User: How does a small helical protein grip a surface that mixes exposed nonpolar side chains with backbone groups able to hydrogen bond? The target is a DUF3846 domain-containing protein from Mycobacteriaceae, and the binder is an 88-residue minibinder.

Target sequence: MSLVKALVLTPYDQQLPNLPIVTIDTDNGGLRAIVGGWLEHIYGELGGDEVTVIVNEEGLKWGLPPNRLASSLIRELAPPEQSNLIGTAVVVGLKDDEYIDVTDQVIEWYRSVSQQ

Starting binder: MEKLLELLSENMKDEKELNKLVDELKKEMEEAYESGKSMKDFVKEKFTKKEMKKFKEIYKENHIELIQKITNFAAIDTILYYIDEALN

Structure prediction before any mutation:
Amino acid sequence: MSLVKALVLTPYDQQLPNLPIVTIDTDNGGLRAIVGGWLEHIYGELGGDEVTVIVNEEGLKWGLPPNRLASSLIRELAPPEQSNLIGTAVVVGLKDDEYIDVTDQVIEWYRSVSQQ
Amino acid sequence: MEKLLELLSENMKDEKELNKLVDELKKEMEEAYESGKSMKDFVKEKFTKKEMKKFKEIYKENHIELIQKITNFAAIDTILYYIDEALN
């Protein structure tokens, strides 16, 4: 059991009242339960901290919708990623190739783009 | 669809039945998508306009719990996206 705080970015992203931070058990299929399939990782750094954005590898196969916020986030990483992400996305930090809680830099980015 | 909305609004007290209904809904979405039906048309056939508005309200009030408790959360998230498109 490896409990990690994650930011969950959803295609429907308007007027949500709460910061979408959840605790996920990353050892027991918790990531797959949220993204809905095999995991695809996008890696980068935000503010010097390592970040990964996790999406469904098979998203195009069943019509998952575009994810505006997740796509915006990966363009802000170092190195920037130009892909357009679809479906539900999970964002966590990385340290020594292990998942860690989502970083403050990511949370501050989210607050700035969502006005929460 | 009425039973799904009822379980969602009752703080997801019966998680096993809720997840069973969500799994069934995901299977219907996949079958509809494979047959060439748009997801927007799927939601218009599956939900009345009143049910769409209720779904949006429930999701906004409970989205953290839905993320934590639904084993096929992406299906709920996807439905909401297309419900919003259908209402607008």
């Amino acid at each position: 059991m490896s409990l990690v705080k994650a930011l969950v970015l959803t295609p429907y992203d308007q007027q949500l009242p709460n910061l979408p931070i959840v605790t996920i058990d990353t050892d027991n299929g918790g990531l797959r339960a949220i993204v809905g399939g095999w995991l695809e990782h996008i890696y980068g750094e935000l503010g010097g901290d390592e970040v990964t954005v996790i999406v469904n590898e098979e998203g195009l196969k069943w019509g998952l919708p575009p994810n505006r916020l997740a796509s915006s986030l990966i363009r802000e990483l170092a190195p920037p990623e130009q892909s357009n992400l679809i479906g539900t996305a999970v964002v966590v930090g990385l340290k020594d190739d292990e998942y860690i809680d989502v970083t403050d830099q990511v949370i501050e980015w989210y607050r700035s783009v969502s006005q929460q | 669809m009425e039973k799904l909305l009822e379980l969602l609004s009752e703080n997801m007290k019966d998680e096993k039945e809720l997840n069973k209904l969500v799994d069934e809904l995901k299977k219907e979405m996949e079958e509809a998508y494979e047959s060439g039906k748009s997801m927007k048309d799927f939601v218009k056939e599956k939900f009345t306009k009143k049910e769409m508005k209720k779904f949006k309200e429930i999701y906004k009030e409970n989205h953290i719990e839905l993320i934590q408790k639904i084993t096929n959360f992406a299906a709920i998230d996807t439905i909401l996206y297309y419900i919003d498109e259908a209402l607008n």

Advisor: It has to cover the nonpolar patches while giving buried polar groups a partner. All structures and binding outcomes here come from computation, and none is measured. Initially, binder helix 2 lies against target Trp62, helix 4 runs from target Tyr12 to Val22, and helix 5 crosses target Thr10, Ile34, Pro65 and Thr88. Each design edits the baseline, the best binder so far.

User: What does p.Tyr33Leu+p.His63Tyr do?

Advisor: Predicted binding is essentially unchanged, so the baseline stays. In helix 4, Tyr63 extends histidine's contact with target Leu16 to Pro17, Asn18 and Pro20, and hydrogen bonds to the Asn18 backbone. In helix 2, Leu33 keeps target Trp62 but loses tyrosine's contacts with Lys61 and Gly63 and its hydrogen bond to the Leu60 backbone. Gain and loss may cancel.

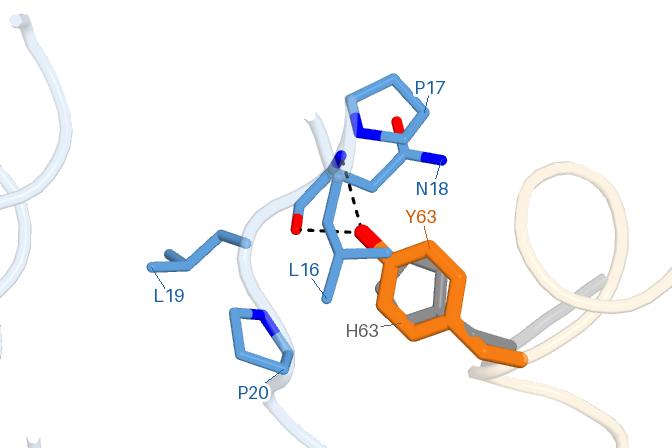
The p.His63Tyr edit beside target Leu16 to Pro20, with the old side chain gray, the new one orange and target residues blue. Each close-up shows one of several predicted models, with close polar atoms joined by dashes; the description keeps to bonds found in a majority of the models.

User: And p.Asn62Ser+p.Leu80Met?

Advisor: The calculation favors it, and it becomes the baseline. Binder position 62 has no lasting target contact either way. Met80, in helix 5, rests on target Tyr12 as leucine does, and its flexible chain may fit the ring better. Binder Lys60 also gains contact with target Gln15, though neither edit can take sole credit.

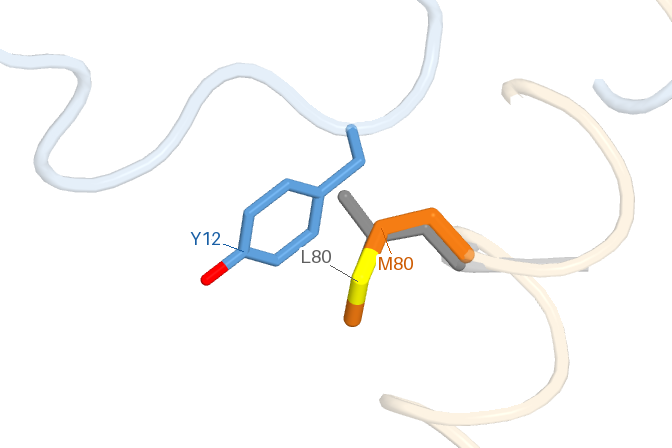
The p.Leu80Met edit beside target Tyr12.

User: What about p.Glu30Lys+p.Met80Phe?

Advisor: This design scores below the baseline. Lys30, in helix 2, lies on target Trp62 just as glutamate does. Phe80 only grazes target Tyr12, and binder Lys60 loses its packing against Tyr12 and Gln15, suggesting that the rigid ring fits poorly.

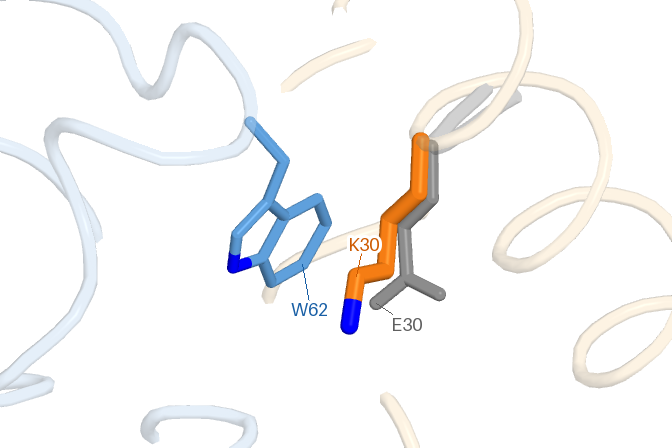
The p.Glu30Lys edit beside target Trp62.

User: How does p.Phe73Tyr+p.Met80Phe fare?

Advisor: It is strongly disfavored by the calculation. Tyr73, in helix 5, retains phenylalanine's contacts with target Thr10, Ile34 and Thr88, and Phe80 still meets Tyr12. Binder Tyr59 loses target Tyr12, but the contacts hardly explain so large a drop. Burying the added hydroxyl may be costly.

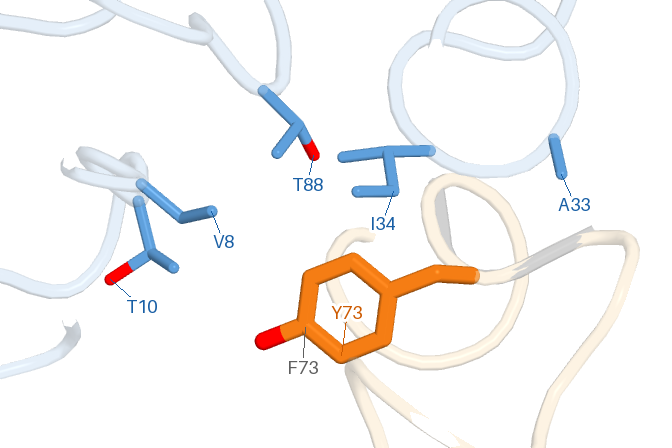
The p.Phe73Tyr edit among target Val8, Thr10, Ala33, Ile34 and Thr88.

User: What follows from p.Lys26Arg+p.Lys60Asn+p.Ala74Arg?

Advisor: Predicted binding is reduced. Arg26, in helix 2, leaves target Trp62. Asn60, in helix 4, hydrogen bonds to target Tyr12 but gives up lysine's bond to Gln15. Arg74, in helix 5, reaches target Gly36 and Leu64 but loses alanine's backbone hydrogen bond with Ile34. The new contacts apparently do not repay the losses.

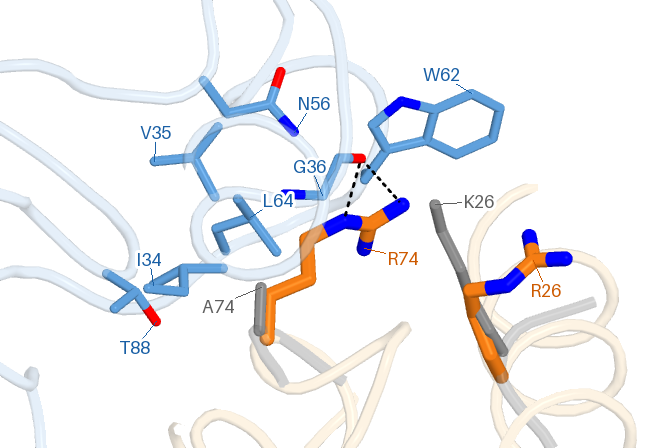
The p.Ala74Arg and p.Lys26Arg edits near target Ile34, Gly36, Trp62 and Leu64.

User: And p.Tyr33Lys+p.Gln68Ala?

Advisor: It is inferior by the score. Lys33 only brushes target Lys61, Trp62 and Gly63, which tyrosine's broad ring covers. In helix 4, Ala68 scarcely reaches target Val22, where glutamine packs. Both patches lose cover, a plausible cause.

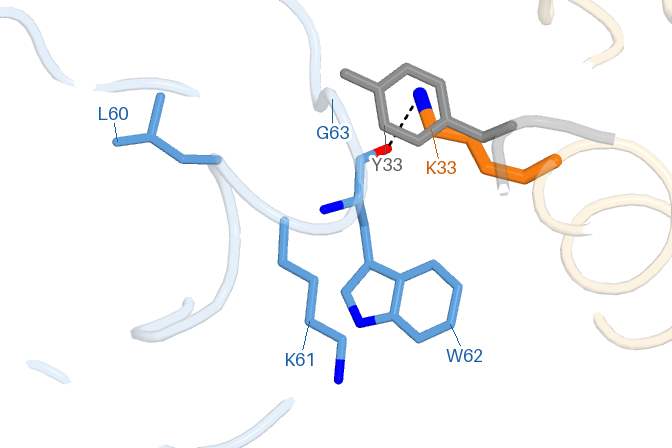
The p.Tyr33Lys edit beside target Leu60, Lys61, Trp62 and Gly63.

User: What does p.Gln68Glu+p.Thr71Asn+p.Ala74Gln give?

Advisor: Predicted binding is improved, and all three edits enter the baseline. Glu68 stays on target Val22, while Asn71, in a loop, skims target Ala33 as threonine does. Gln74 keeps the backbone bond with target Ile34 and the contact with Val35, trading Trp62 for Leu64. Extra reach with that bond intact may help, but no edit is isolated.

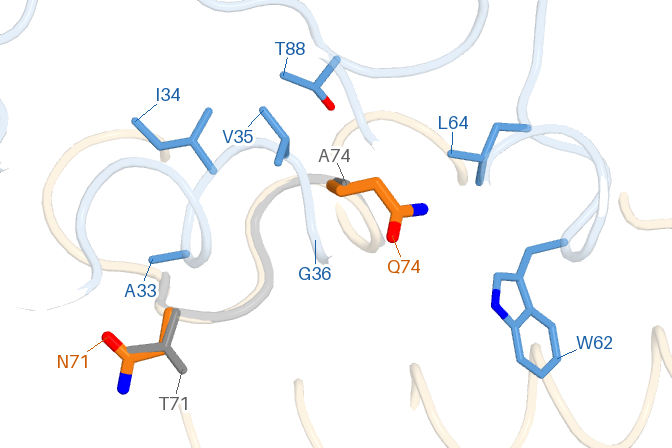
The p.Ala74Gln and p.Thr71Asn edits near target Ala33, Ile34, Val35 and Leu64.

User: How about p.Lys56Asp+p.Lys60Val?

Advisor: The pair is computed to be unfavorable. Position 56, in helix 4, is only marginally near target Tyr12 with either residue. Val60 keeps Tyr12 but loses both packing and hydrogen bonding with target Gln15, as expected of a short side chain with no donor.

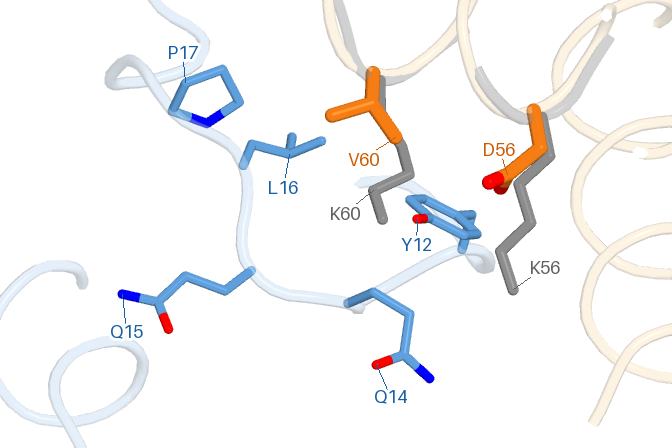
The p.Lys60Val and p.Lys56Asp edits near target Tyr12, Gln15 and Leu16.

User: And p.Glu2Lys+p.Glu10Asp+p.Glu30Lys?

Advisor: This design scores above the baseline and replaces it. Binder positions 2, in helix 1, and 10, in a loop, make no sustained target contact before or after. Lys30 remains on target Trp62, and binder Lys26 returns to that ring. The added positive charge may suit this acidic target. The result also suggests that Phe80 was the liability when paired with Lys30.

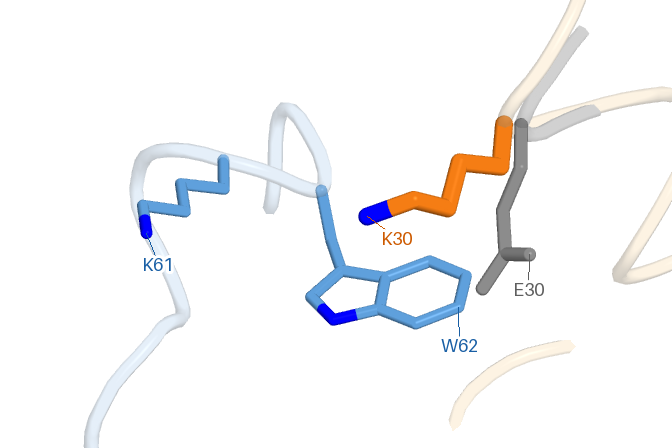
The p.Glu30Lys edit beside target Lys61 and Trp62.

User: What happens with p.Asn71Val+p.Met80Ala?

Advisor: The calculation disfavors it. Val71 stays at the fringe of target Ala33 and loses asparagine's faint contact with Arg32. Ala80 still touches target Tyr12, but a methyl group presumably covers less of the ring than methionine does.

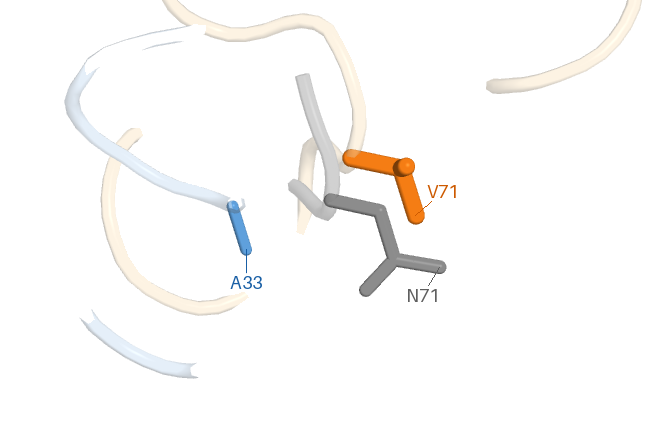
The p.Asn71Val edit beside target Ala33.

User: And p.Lys60Ile+p.Glu68Pro?

Advisor: Predicted binding is reduced. Ile60 contacts target Tyr12 and Gln15 but cannot form lysine's hydrogen bond. Pro68 still meets target Val22, yet proline may distort helix 4. Binder Phe73 also loses target Ile34 and Thr88.

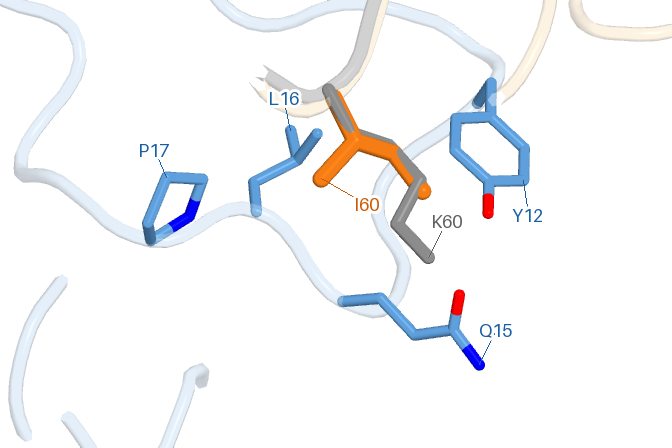
The p.Lys60Ile edit near target Tyr12, Gln15, Leu16 and Pro17.

User: What of p.Lys56Gln+p.Asn72Ala+p.Phe73Tyr?

Advisor: It scores far below the baseline. Gln56 and loop residue Ala72 remain peripheral, near target Tyr12 and Ala33 respectively. Tyr73 loses target Ile34 and the backbone bond with Ala33. Both designs containing Tyr73 drop sharply, which points to the hydroxyl, although neither tests it alone.

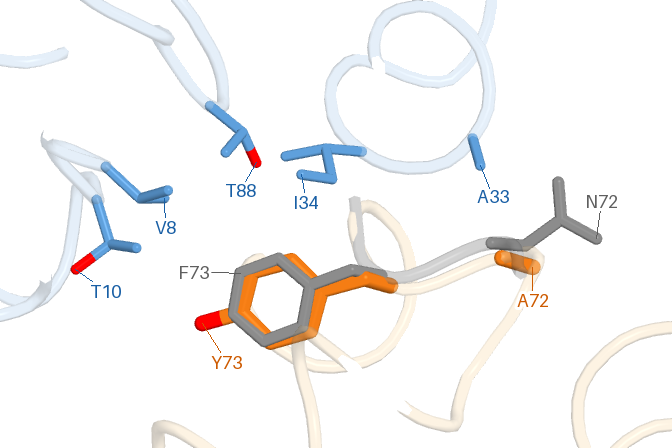
The p.Phe73Tyr and p.Asn72Ala edits near target Thr10, Ala33, Ile34 and Thr88.

User: How does p.Lys30Pro+p.Tyr33Arg+p.Asn71Arg compare?

Advisor: It is far inferior by the score. Pro30 still touches target Trp62 but may bend helix 2. Arg33 keeps only target Gly63, forfeiting tyrosine's hydrogen bond, and Arg71 just skims target Ala33. Binder Phe73 and Gln74 both lose their backbone bonds to the target, suggesting that the disturbance spreads.

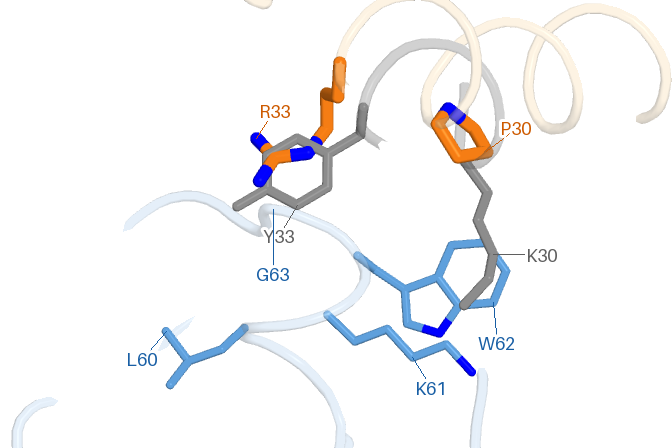
The p.Tyr33Arg and p.Lys30Pro edits beside target Leu60 to Gly63.

User: And p.Lys60Asn+p.Ile64Glu?

Advisor: Predicted binding is greatly reduced. Asn60 hydrogen bonds to target Gln15 but leaves Tyr12. In helix 4, isoleucine's packing on target Pro20 and Val22 gives way to glancing contacts from Glu64. A carboxylate is probably a poor match for that nonpolar patch.

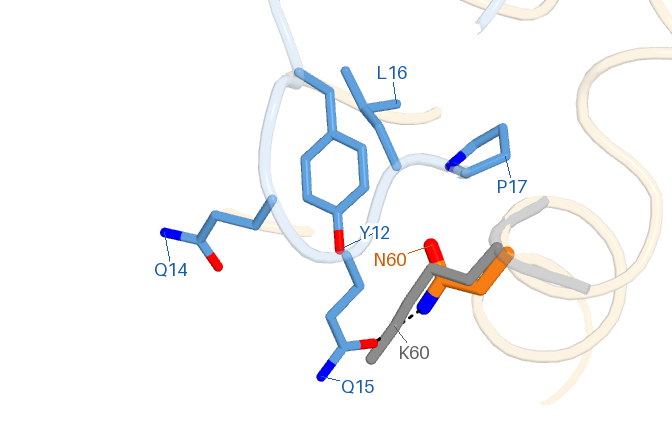
The p.Lys60Asn edit near target Tyr12, Gln15 and Leu16.

User: What does p.Ile64Tyr+p.Asp77His+p.Met80Tyr do?

Advisor: It is computed to be highly unfavorable, and no reliable binding arrangement emerges. In the baseline, Ile64 covers target Pro20 and Val22, Asp77 in helix 5 hydrogen bonds to target Thr88, and Met80 meets target Tyr12. The bulkier rings may crowd these sites, but their contacts cannot be read.

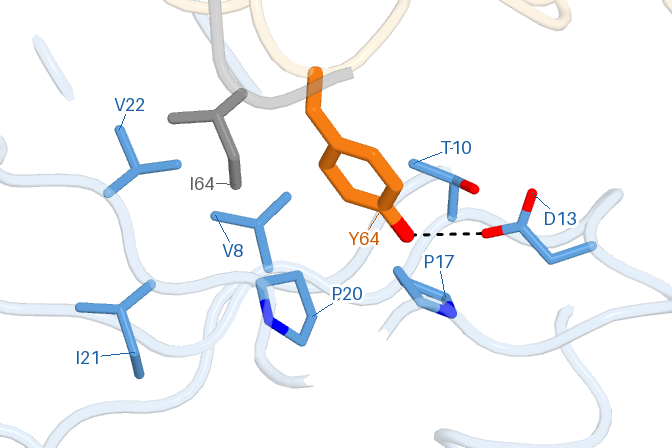
The p.Ile64Tyr edit near target Val8, Pro20, Ile21 and Val22.

User: And p.Lys56Leu+p.Glu68Phe+p.Gln74Glu?

Advisor: The calculation strongly disfavors it. Leu56 settles onto target Tyr12, but binder Met80 loses that ring, and Phe68 leaves target Val22. Glu74 adds target Gly36 and Trp62 while losing the backbone bond with Ile34. Its charge may be unwelcome so near nonpolar side chains and backbone carbonyls.

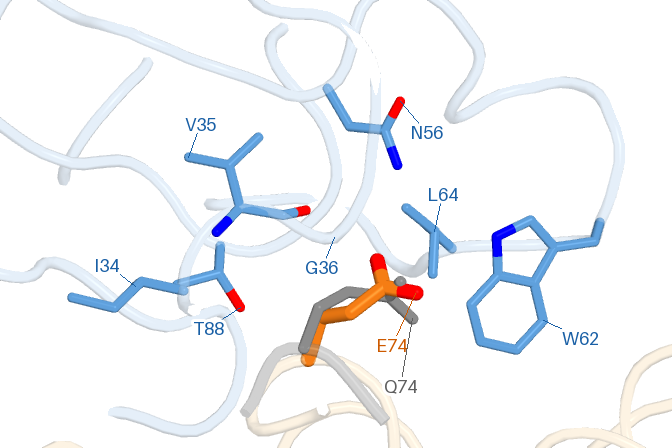
The p.Gln74Glu edit near target Ile34, Val35, Gly36, Trp62 and Leu64.

User: What about p.Tyr33Lys+p.Asn72Leu+p.Gln74Leu?

Advisor: It scores far below the baseline. Lys33 retains only target Trp62, and Leu72 loses asparagine's slight contact with target Ala33. Leu74 touches target Gly36 and Leu64 but gives up Val35 and the Ile34 backbone bond. With tyrosine's bond to target Leu60 also gone, weaker polar anchoring is a likely cause.

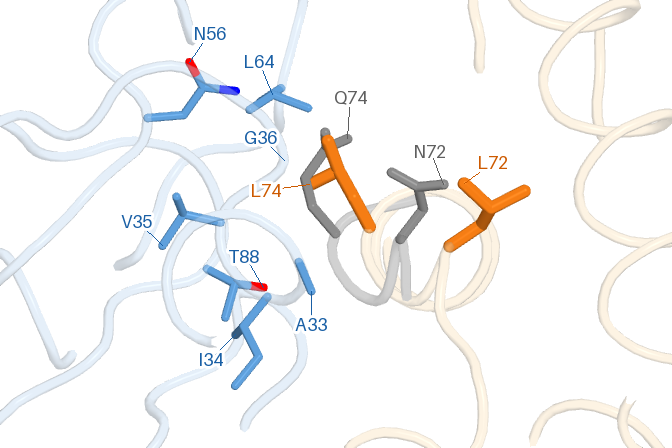
The p.Gln74Leu and p.Asn72Leu edits near target Ala33, Ile34, Val35 and Leu64.

User: Which design comes out best?

Advisor: It is the baseline carrying p.Glu2Lys+p.Glu10Asp+p.Glu30Lys+p.Asn62Ser+p.Gln68Glu+p.Thr71Asn+p.Ala74Gln+p.Leu80Met. It scores far above the start, with a confidently predicted interface.

Final binder: MKKLLELLSDNMKDEKELNKLVDELKKEMKEAYESGKSMKDFVKEKFTKKEMKKFKEIYKESHIELIEKINNFQAIDTIMYYIDEALN

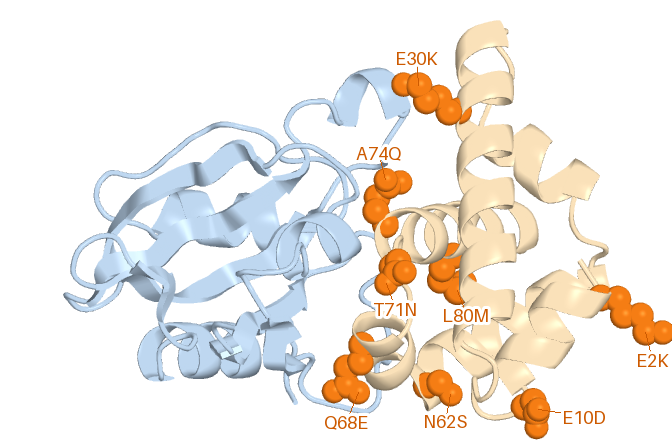
The whole final complex, with the target pale blue, the binder pale orange and side chains that differ from the start as orange spheres.

User: So what does this target want from a binder?

Advisor: The predictions favor a nonpolar center, with binder Phe73 on target Thr10, Ile34 and Thr88, and binder Ile64 and Ile67 around target Val22. Hydrogen bonds hold it in place: the backbones of binder Phe73 and Gln74 pair with target Ala33 and Ile34, and binder Asp77 bonds to target Thr88.

Around target Tyr12, they favor flexible Met80 and long, polar Lys60, which also bonds to target Gln15. Around target Trp62, they favor lysines at 26 and 30 and the ring and hydroxyl of Tyr33. Binder Tyr81 and Tyr82 cover target Pro65, though they are never edited.

The disfavored designs suggest avoiding tyrosine at 73, charge or bulk at 64, rings or alanine at 80, shorter side chains at 60, basic residues at 33, prolines within helices, and changes at 74 that cost its backbone bond. Because the edits always come in groups, each preference is an inference.